# A minibinder interface with a YCII-related domain-containing protein

The target is a YCII-related domain-containing protein.

Target sequence: MRYVVLIAYKPWDWEHADEATQQEYFEAHRAFEKYVEERGGRIDGAALAGTDLATTVRHGDDGPVVTDGPFVELTEQIGGYYDVELPDLDAAIEAAKLLPRSYTLEIRPTVKIEGYSDA

Starting binder sequence: SMTRGLRRLIRRAFRTMEFIMQGMSKEQRLQIYRKQAEVKRTGSLEAAQDLLDLARSFKDSSKAANQLYKFVQRFRANVEAELERAAQ

Modelled complex:
Amino acid sequence: MRYVVLIAYKPWDWEHADEATQQEYFEAHRAFEKYVEERGGRIDGAALAGTDLATTVRHGDDGPVVTDGPFVELTEQIGGYYDVELPDLDAAIEAAKLLPRSYTLEIRPTVKIEGYSDA
Amino acid sequence: SMTRGLRRLIRRAFRTMEFIMQGMSKEQRLQIYRKQAEVKRTGSLEAAQDLLDLARSFKDSSKAANQLYKFVQRFRANVEAELERAAQ
């Protein structure tokens, strides 16, 4: 099953990260990716720029409205994602536990929508 | 097209750079993202070197910028090694 793992964190926690903290961070991401790959899973993902580079579009009664910033202000900001193939939610939870302890991880199964790409 | 090893290297490195770059100015980050996009598009050592040259130009502007420069030095070396491995 295909899962999106949304990565949220407090941005200021990283401004002062030392080399040891950075190394732990690298190893946690490596462990996550290894866990998925050992199960034959596809991995995709990206880090996202900070919310100071976010743009929000909302459709209003008088047409689209474009504003700077995220659509909601949160203490923890969405800062990245993974898109992974894993057998079930239990596997996705175990994989997410390997990510850095400062992260809040939201796991969402994807839903295939008929007629989206092909017959 | 780019090998799986090189794609993995780039993906992991760019996540780390994003965390380091949180201590950098918006303008500096935008310039780095443009160079990162060329690395993703080409997978070339030339693009990785351009990214390093840009990071070097920022290195004294903040602690985060200096950390980024040191990390991108290692990244560029790792890209070179991966391209040599793929050519064998």

All structures and binding effects described here are computed predictions, not measurements.

## Charged contacts on helices 1 and 2

The first variant, Arg29→His in binder helix 2, is predicted to destabilize the complex severely. In the starting design, the initial baseline, Arg29 forms a salt bridge with target Asp52. Histidine is shorter and mostly uncharged at neutral pH, so it probably cannot maintain that pairing. The variant cannot be placed reliably on the target, leaving its contacts unknown, and arginine stays.

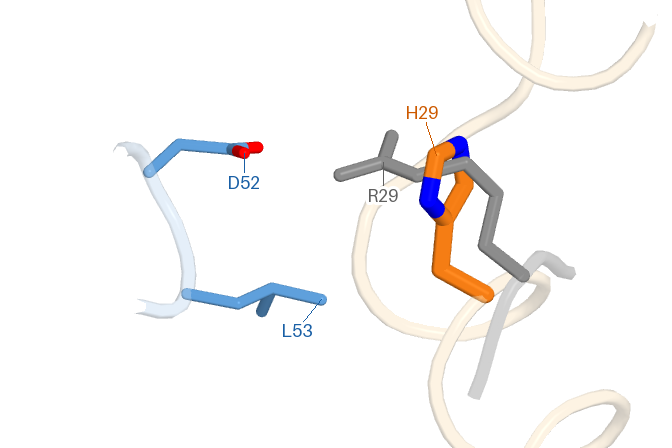
Binder Arg29→His beside target Asp52 and Leu53, with the old side chain in gray, the new one in orange and target residues in blue. Each close-up shows one of several predicted models, with close polar atoms joined by dashes; the discussion ignores those that don't recur across predictions.

With Arg12→Lys/Leu30→Phe, predicted affinity falls steeply. Arg12, in helix 1, lies against target Arg30, a like charge, and forms a salt bridge with target Glu33. Leu30, in helix 2, touches target Leu53. Lysine keeps the charge but lacks the flat guanidinium group, while phenylalanine needs more room than leucine. No dependable binding arrangement emerges to show which change matters, and neither is kept.

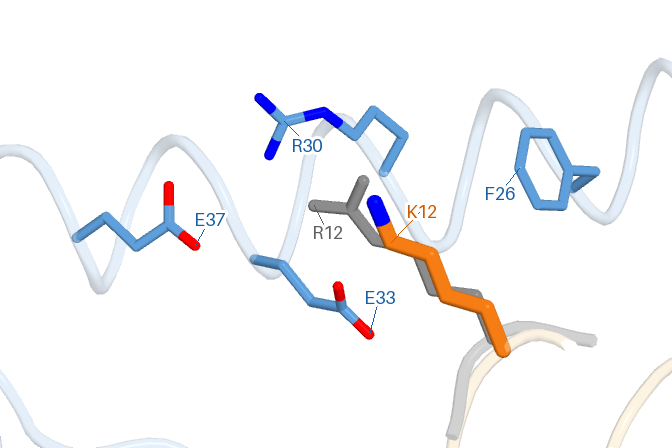
Binder Arg12→Lys near target Phe26, Arg30, Glu33 and Glu37.

## Helix 1 at the aromatic cluster and the acidic patch

Phe19→Leu, in helix 1, is predicted to stabilize the complex greatly. The phenylalanine sits among target Tyr9, Trp14, Tyr25 and Tyr103, whereas leucine meets Tyr9, Trp12 and Tyr25. Its neighbors also engage: binder Ile20 reaches target Ala17, and binder Gln22 rests against target Trp12 and hydrogen-bonds to its backbone. Binder Arg11 loses touch with target Ile43. A smaller hydrophobic side chain plausibly lets this end of the helix settle against the aromatic cluster. The variant becomes the baseline.

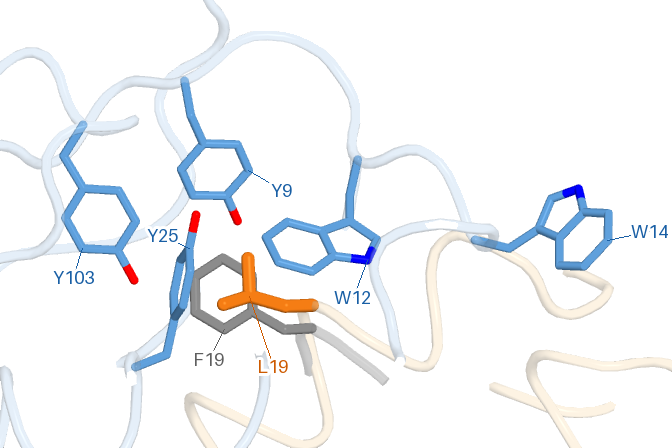
Binder Phe19→Leu among target Tyr9, Trp12, Trp14, Tyr25 and Tyr103.

Arg8→Asp/Tyr33→Trp sends computed binding sharply down. Early in helix 1, the salt bridge from Arg8 to target Glu37 gives way to two negative charges close together. In helix 2, tryptophan keeps the tyrosine's contact with target Ala49 and adds Leu53. Other contacts shift too, with binder Glu18 leaving target Leu48. Repulsion between the carboxylates is a reasonable suspect, but the larger ring may share responsibility. Both swaps are dropped.

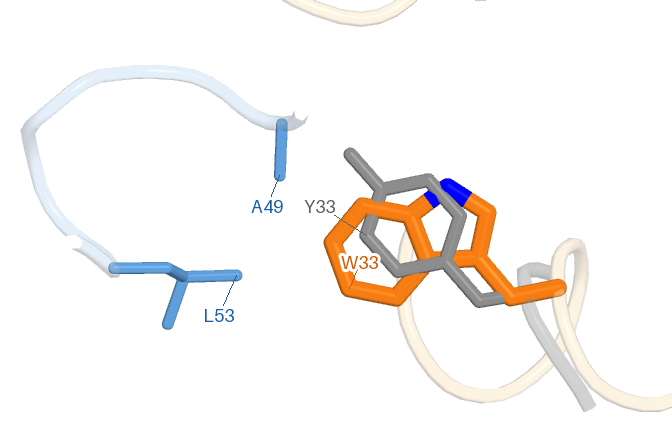
Binder Tyr33→Trp next to target Ala49 and Leu53.

For Arg8→Ser alone, predicted affinity rises. Serine gives up the salt bridge with target Glu37 and instead hydrogen-bonds to target Glu33. Binder Arg12 loses its own salt bridge to that glutamate, while binder Leu9 gains contact with target Phe26. A short polar side chain may let the helix lie more comfortably here, and exposed salt bridges often contribute little because water competes for the charges. Ser8 joins Leu19 in the baseline.

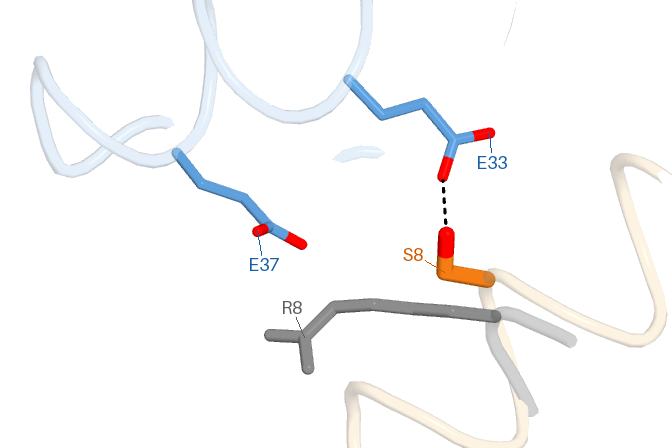
Binder Arg8→Ser with target Glu33 and Glu37.

## Where helix 1 meets helix 2

The double swap Gln22→Trp/Lys26→Phe is predicted to be strongly deleterious. In the baseline, binder Gln22, late in helix 1, touches target Pro11 and Trp12 and hydrogen-bonds to the Trp12 backbone. Lys26, in helix 2, bonds to the backbone of target Asp52 and lies along Leu53. Two rigid aromatic groups may be hard to accommodate where flexible polar chains sat, but the modelled placement is too uncertain to confirm this or separate the swaps. The baseline stands.

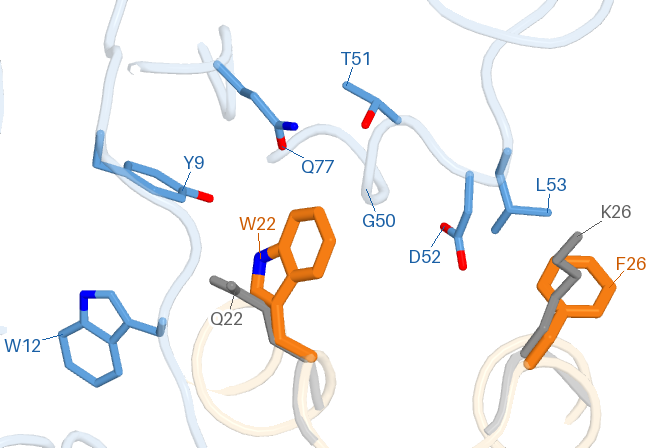
Binder Gln22→Trp/Lys26→Phe laid onto the baseline pose, near target Tyr9, Trp12, Asp52 and Leu53.

Under Leu19→Met/Lys26→Tyr, computed binding also goes far down. Leucine contacts target Tyr9, Trp12 and Tyr25, of which methionine retains only Tyr9. The new tyrosine stays against target Leu53 but lacks lysine's hydrogen bond to the Asp52 backbone. Both sites lose interactions, so this pair alone cannot assign the cost, and it is set aside.

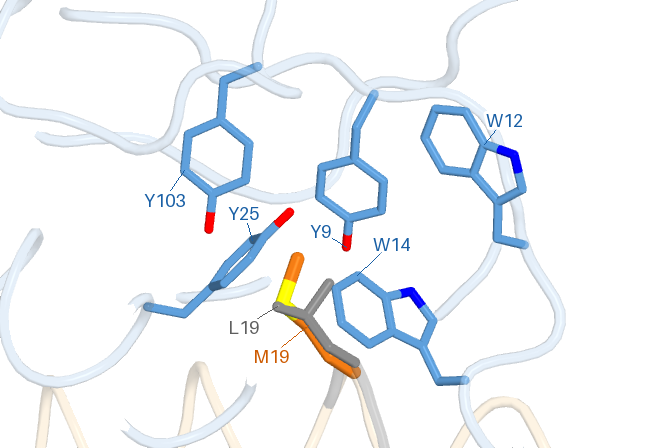
Binder Leu19→Met among target Tyr9, Trp12, Trp14, Tyr25 and Tyr103.

Lys26→Tyr by itself is predicted to destabilize the complex greatly. Again the contact with target Leu53 survives and the bond to the Asp52 backbone disappears. As in the double swap, binder Gln22 leaves target Pro11, and binder Phe71, in helix 4, leaves target Gln22. These wider losses suggest that the bulky ring disturbs how the binder sits. Tyrosine is thus enough to cause a large predicted loss, leaving methionine's own effect unresolved. Lys26 remains.

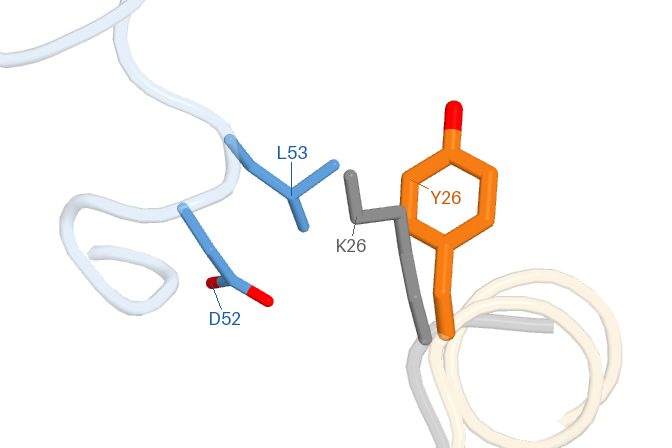
Binder Lys26→Tyr beside target Asp52 and Leu53.

Next comes Leu19→Val/Tyr33→Phe, for which predicted affinity falls a long way. Valine makes no persistent contact with the target, apparently being too short to reach the rings that leucine touches. Phenylalanine at binder position 33 lacks the tyrosine hydroxyl but keeps target Ala49 and adds Leu53. The vacated aromatic cluster is a plausible cause, although neither swap is tested alone. Neither is carried forward.

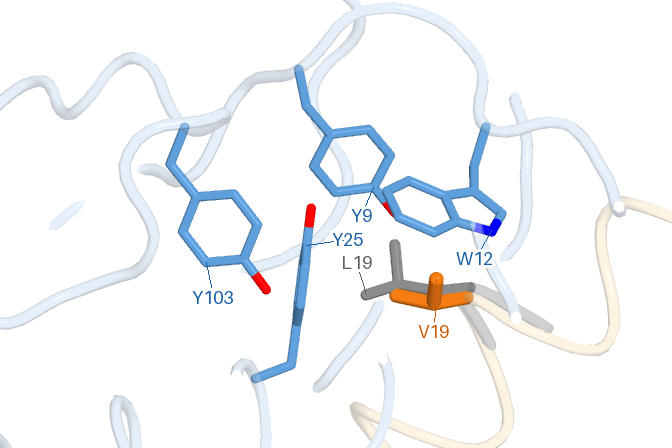
Binder Leu19→Val with target Tyr9, Trp12, Tyr25 and Tyr103.

Leu19→Pro is predicted to be highly deleterious. Proline touches target Trp12 but misses Tyr9 and Tyr25, and binder Arg15 loses contact with target Ala47. The salt bridge between binder Arg12 and target Glu33 returns, evidently without compensating. Proline has little reach and no backbone amide hydrogen, so it probably both underfills the site and strains helix 1. The baseline keeps leucine.

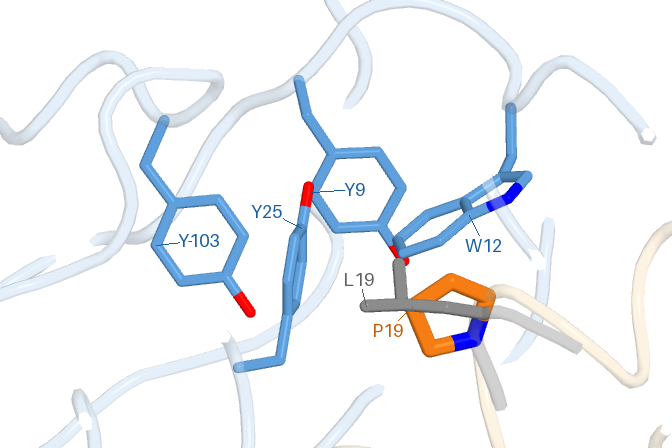
Binder Leu19→Pro facing target Tyr9, Trp12, Tyr25 and Tyr103.

## The middle of helix 1

With Arg12→Trp, computed binding goes down markedly. Arginine extends across target Phe26, His29, Arg30 and Glu33, despite sharing a charge with Arg30. Tryptophan meets only Phe26, and binder Leu9 loses its contact with that same ring. The broad, rigid indole seems unable to follow the target helix as a flexible chain can. The swap is discarded.

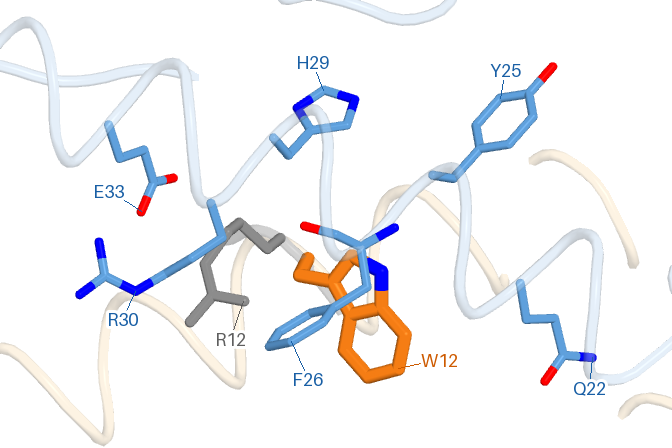
Binder Arg12→Trp opposite target Phe26, His29, Arg30 and Glu33.

One helical turn along, Arg15→Phe is predicted to stabilize the complex. Arginine lies against target His29, Ala46, Ala47 and Tyr82 and hydrogen-bonds to the backbones of Ala46 and Tyr81. Phenylalanine forfeits those bonds, preserves the packing and also reaches target Ile7. This largely nonpolar pocket likely suits a ring that fills it without the cost of stripping water from a charge. Phe15 enters the baseline.

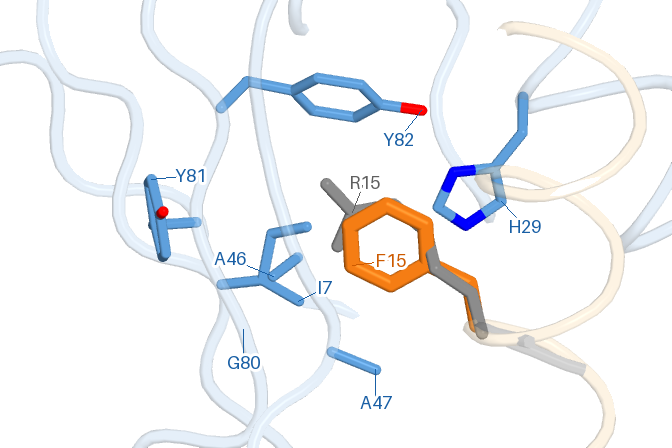
Binder Arg15→Phe among target Ile7, His29, Ala46, Ala47, Tyr81 and Tyr82.

The pair Arg12→Ala/Thr16→Val is predicted to be beneficial. Alanine still touches target Phe26, His29 and Arg30, giving up Glu33 but removing a positive charge from beside Arg30. Valine, with a methyl in place of threonine's hydroxyl, keeps target Gln22 and adds Tyr25 and Phe26. Binder Ala13 replaces Leu9 against target Phe26, and binder Ser8 gains a hydrogen bond to target Arg30. Reduced repulsion and better nonpolar packing may both contribute, in unknown shares. Both swaps are carried forward.

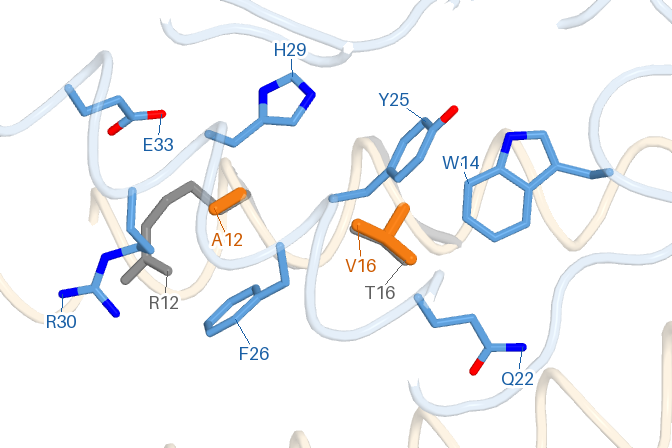
Binder Arg12→Ala/Thr16→Val along target Gln22, Tyr25, Phe26, His29, Arg30 and Glu33.

## The end of helix 1 and the start of helix 2

Ile20→Thr leaves predicted affinity essentially unchanged. Isoleucine, in helix 1, leans on target Gln22, whereas threonine hydrogen-bonds to it. Helix 4 also picks up contacts, including binder Lys70 with target Glu19 and binder Phe71 with target Phe26. The site appears to accept either packing or a polar bond, and the added contacts bring no clear predicted gain. Ile20 stays in the baseline.

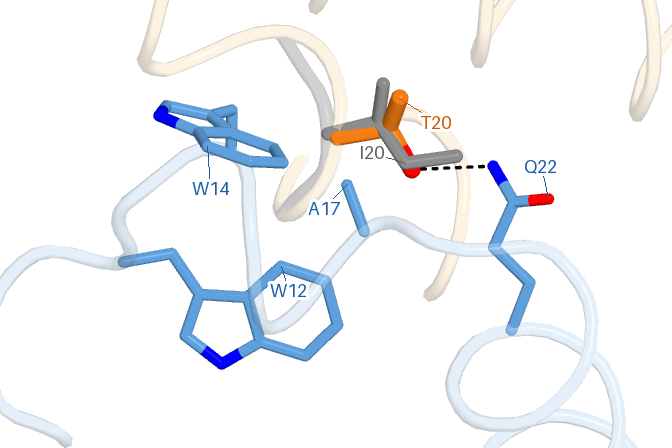
Binder Ile20→Thr near target Trp12, Trp14, Ala17 and Gln22.

The charge reversal Glu18→Lys, also in helix 1, is predicted to be about neutral. Both side chains lie over target Ala47 and Leu48, and lysine adds hydrogen bonds to target Tyr9 and the Leu48 backbone. Meanwhile binder Arg4 parts from target Glu37, and binder Gln22 from target Pro11. Gains and losses may cancel, or the side chain's hydrocarbon portion may matter more than its charge. Glu18 is retained.

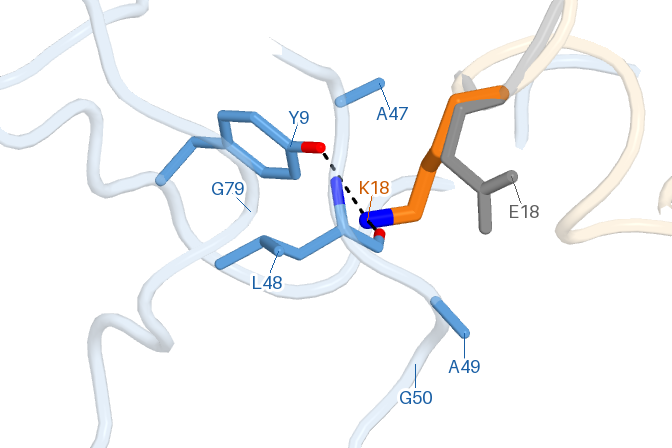
Binder Glu18→Lys beside target Tyr9, Ala47, Leu48 and Ala49.

With Lys26→Val, computed binding holds roughly level. Valine maintains the helix 2 contact with target Leu53 but cannot hydrogen-bond to the Asp52 backbone, and binder Gln22 again loses target Pro11. The bond therefore looks dispensable, which suggests that tyrosine's penalty at this position comes from its size or shape. The baseline is unchanged.

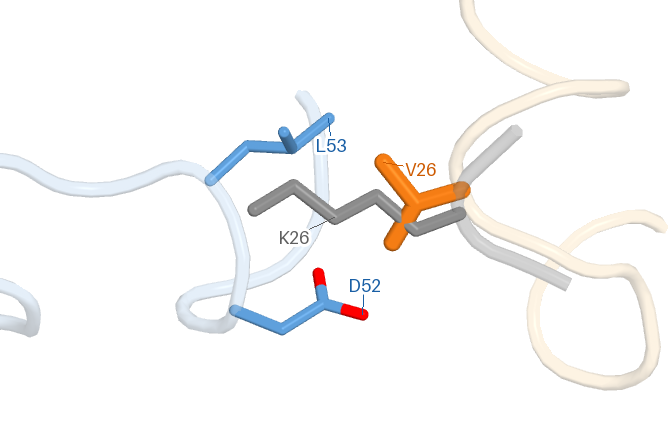
Binder Lys26→Val next to target Asp52 and Leu53.

## The interface as a whole

The best design of the series carries Arg8→Ser/Arg12→Ala/Arg15→Phe/Thr16→Val/Phe19→Leu. Its predicted affinity is far above that of the starting design, and its interface is modelled with confidence.

Final binder sequence: SMTRGLRSLIRAAFFVMELIMQGMSKEQRLQIYRKQAEVKRTGSLEAAQDLLDLARSFKDSSKAANQLYKFVQRFRANVEAELERAAQ

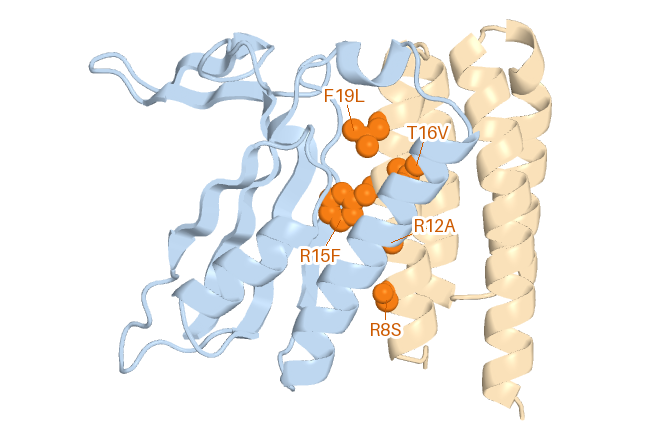
The whole final complex, with the target in pale blue, the binder in pale orange and side chains that differ from the start as orange spheres.

The predictions favor a binder whose helix 1 presents a closely fitted, mostly nonpolar face. Phenylalanine at position 15 occupies the pocket of target Ile7, His29, Ala46, Ala47 and Tyr82. Leucine at 19 fits the aromatic cluster, touching target Tyr9, Tyr25 and Tyr103 in the final model. Alanine at 12 and valine at 16, favored as a pair, cover the surface around target Phe26. A small polar serine at 8 bonds to target Arg30 and Glu33.

On helix 2, the predictions favor arginine at 29 opposite target Asp52, and lysine or valine at 26 against target Leu53. There is also latitude on helix 1, where position 18 accepts glutamate or lysine and position 20 isoleucine or threonine. Single swaps argue against tryptophan at 12, proline or phenylalanine at 19, tyrosine at 26 and histidine at 29. Aspartate at 8 and methionine or valine at 19 also look unfavorable, though only on the evidence of paired swaps.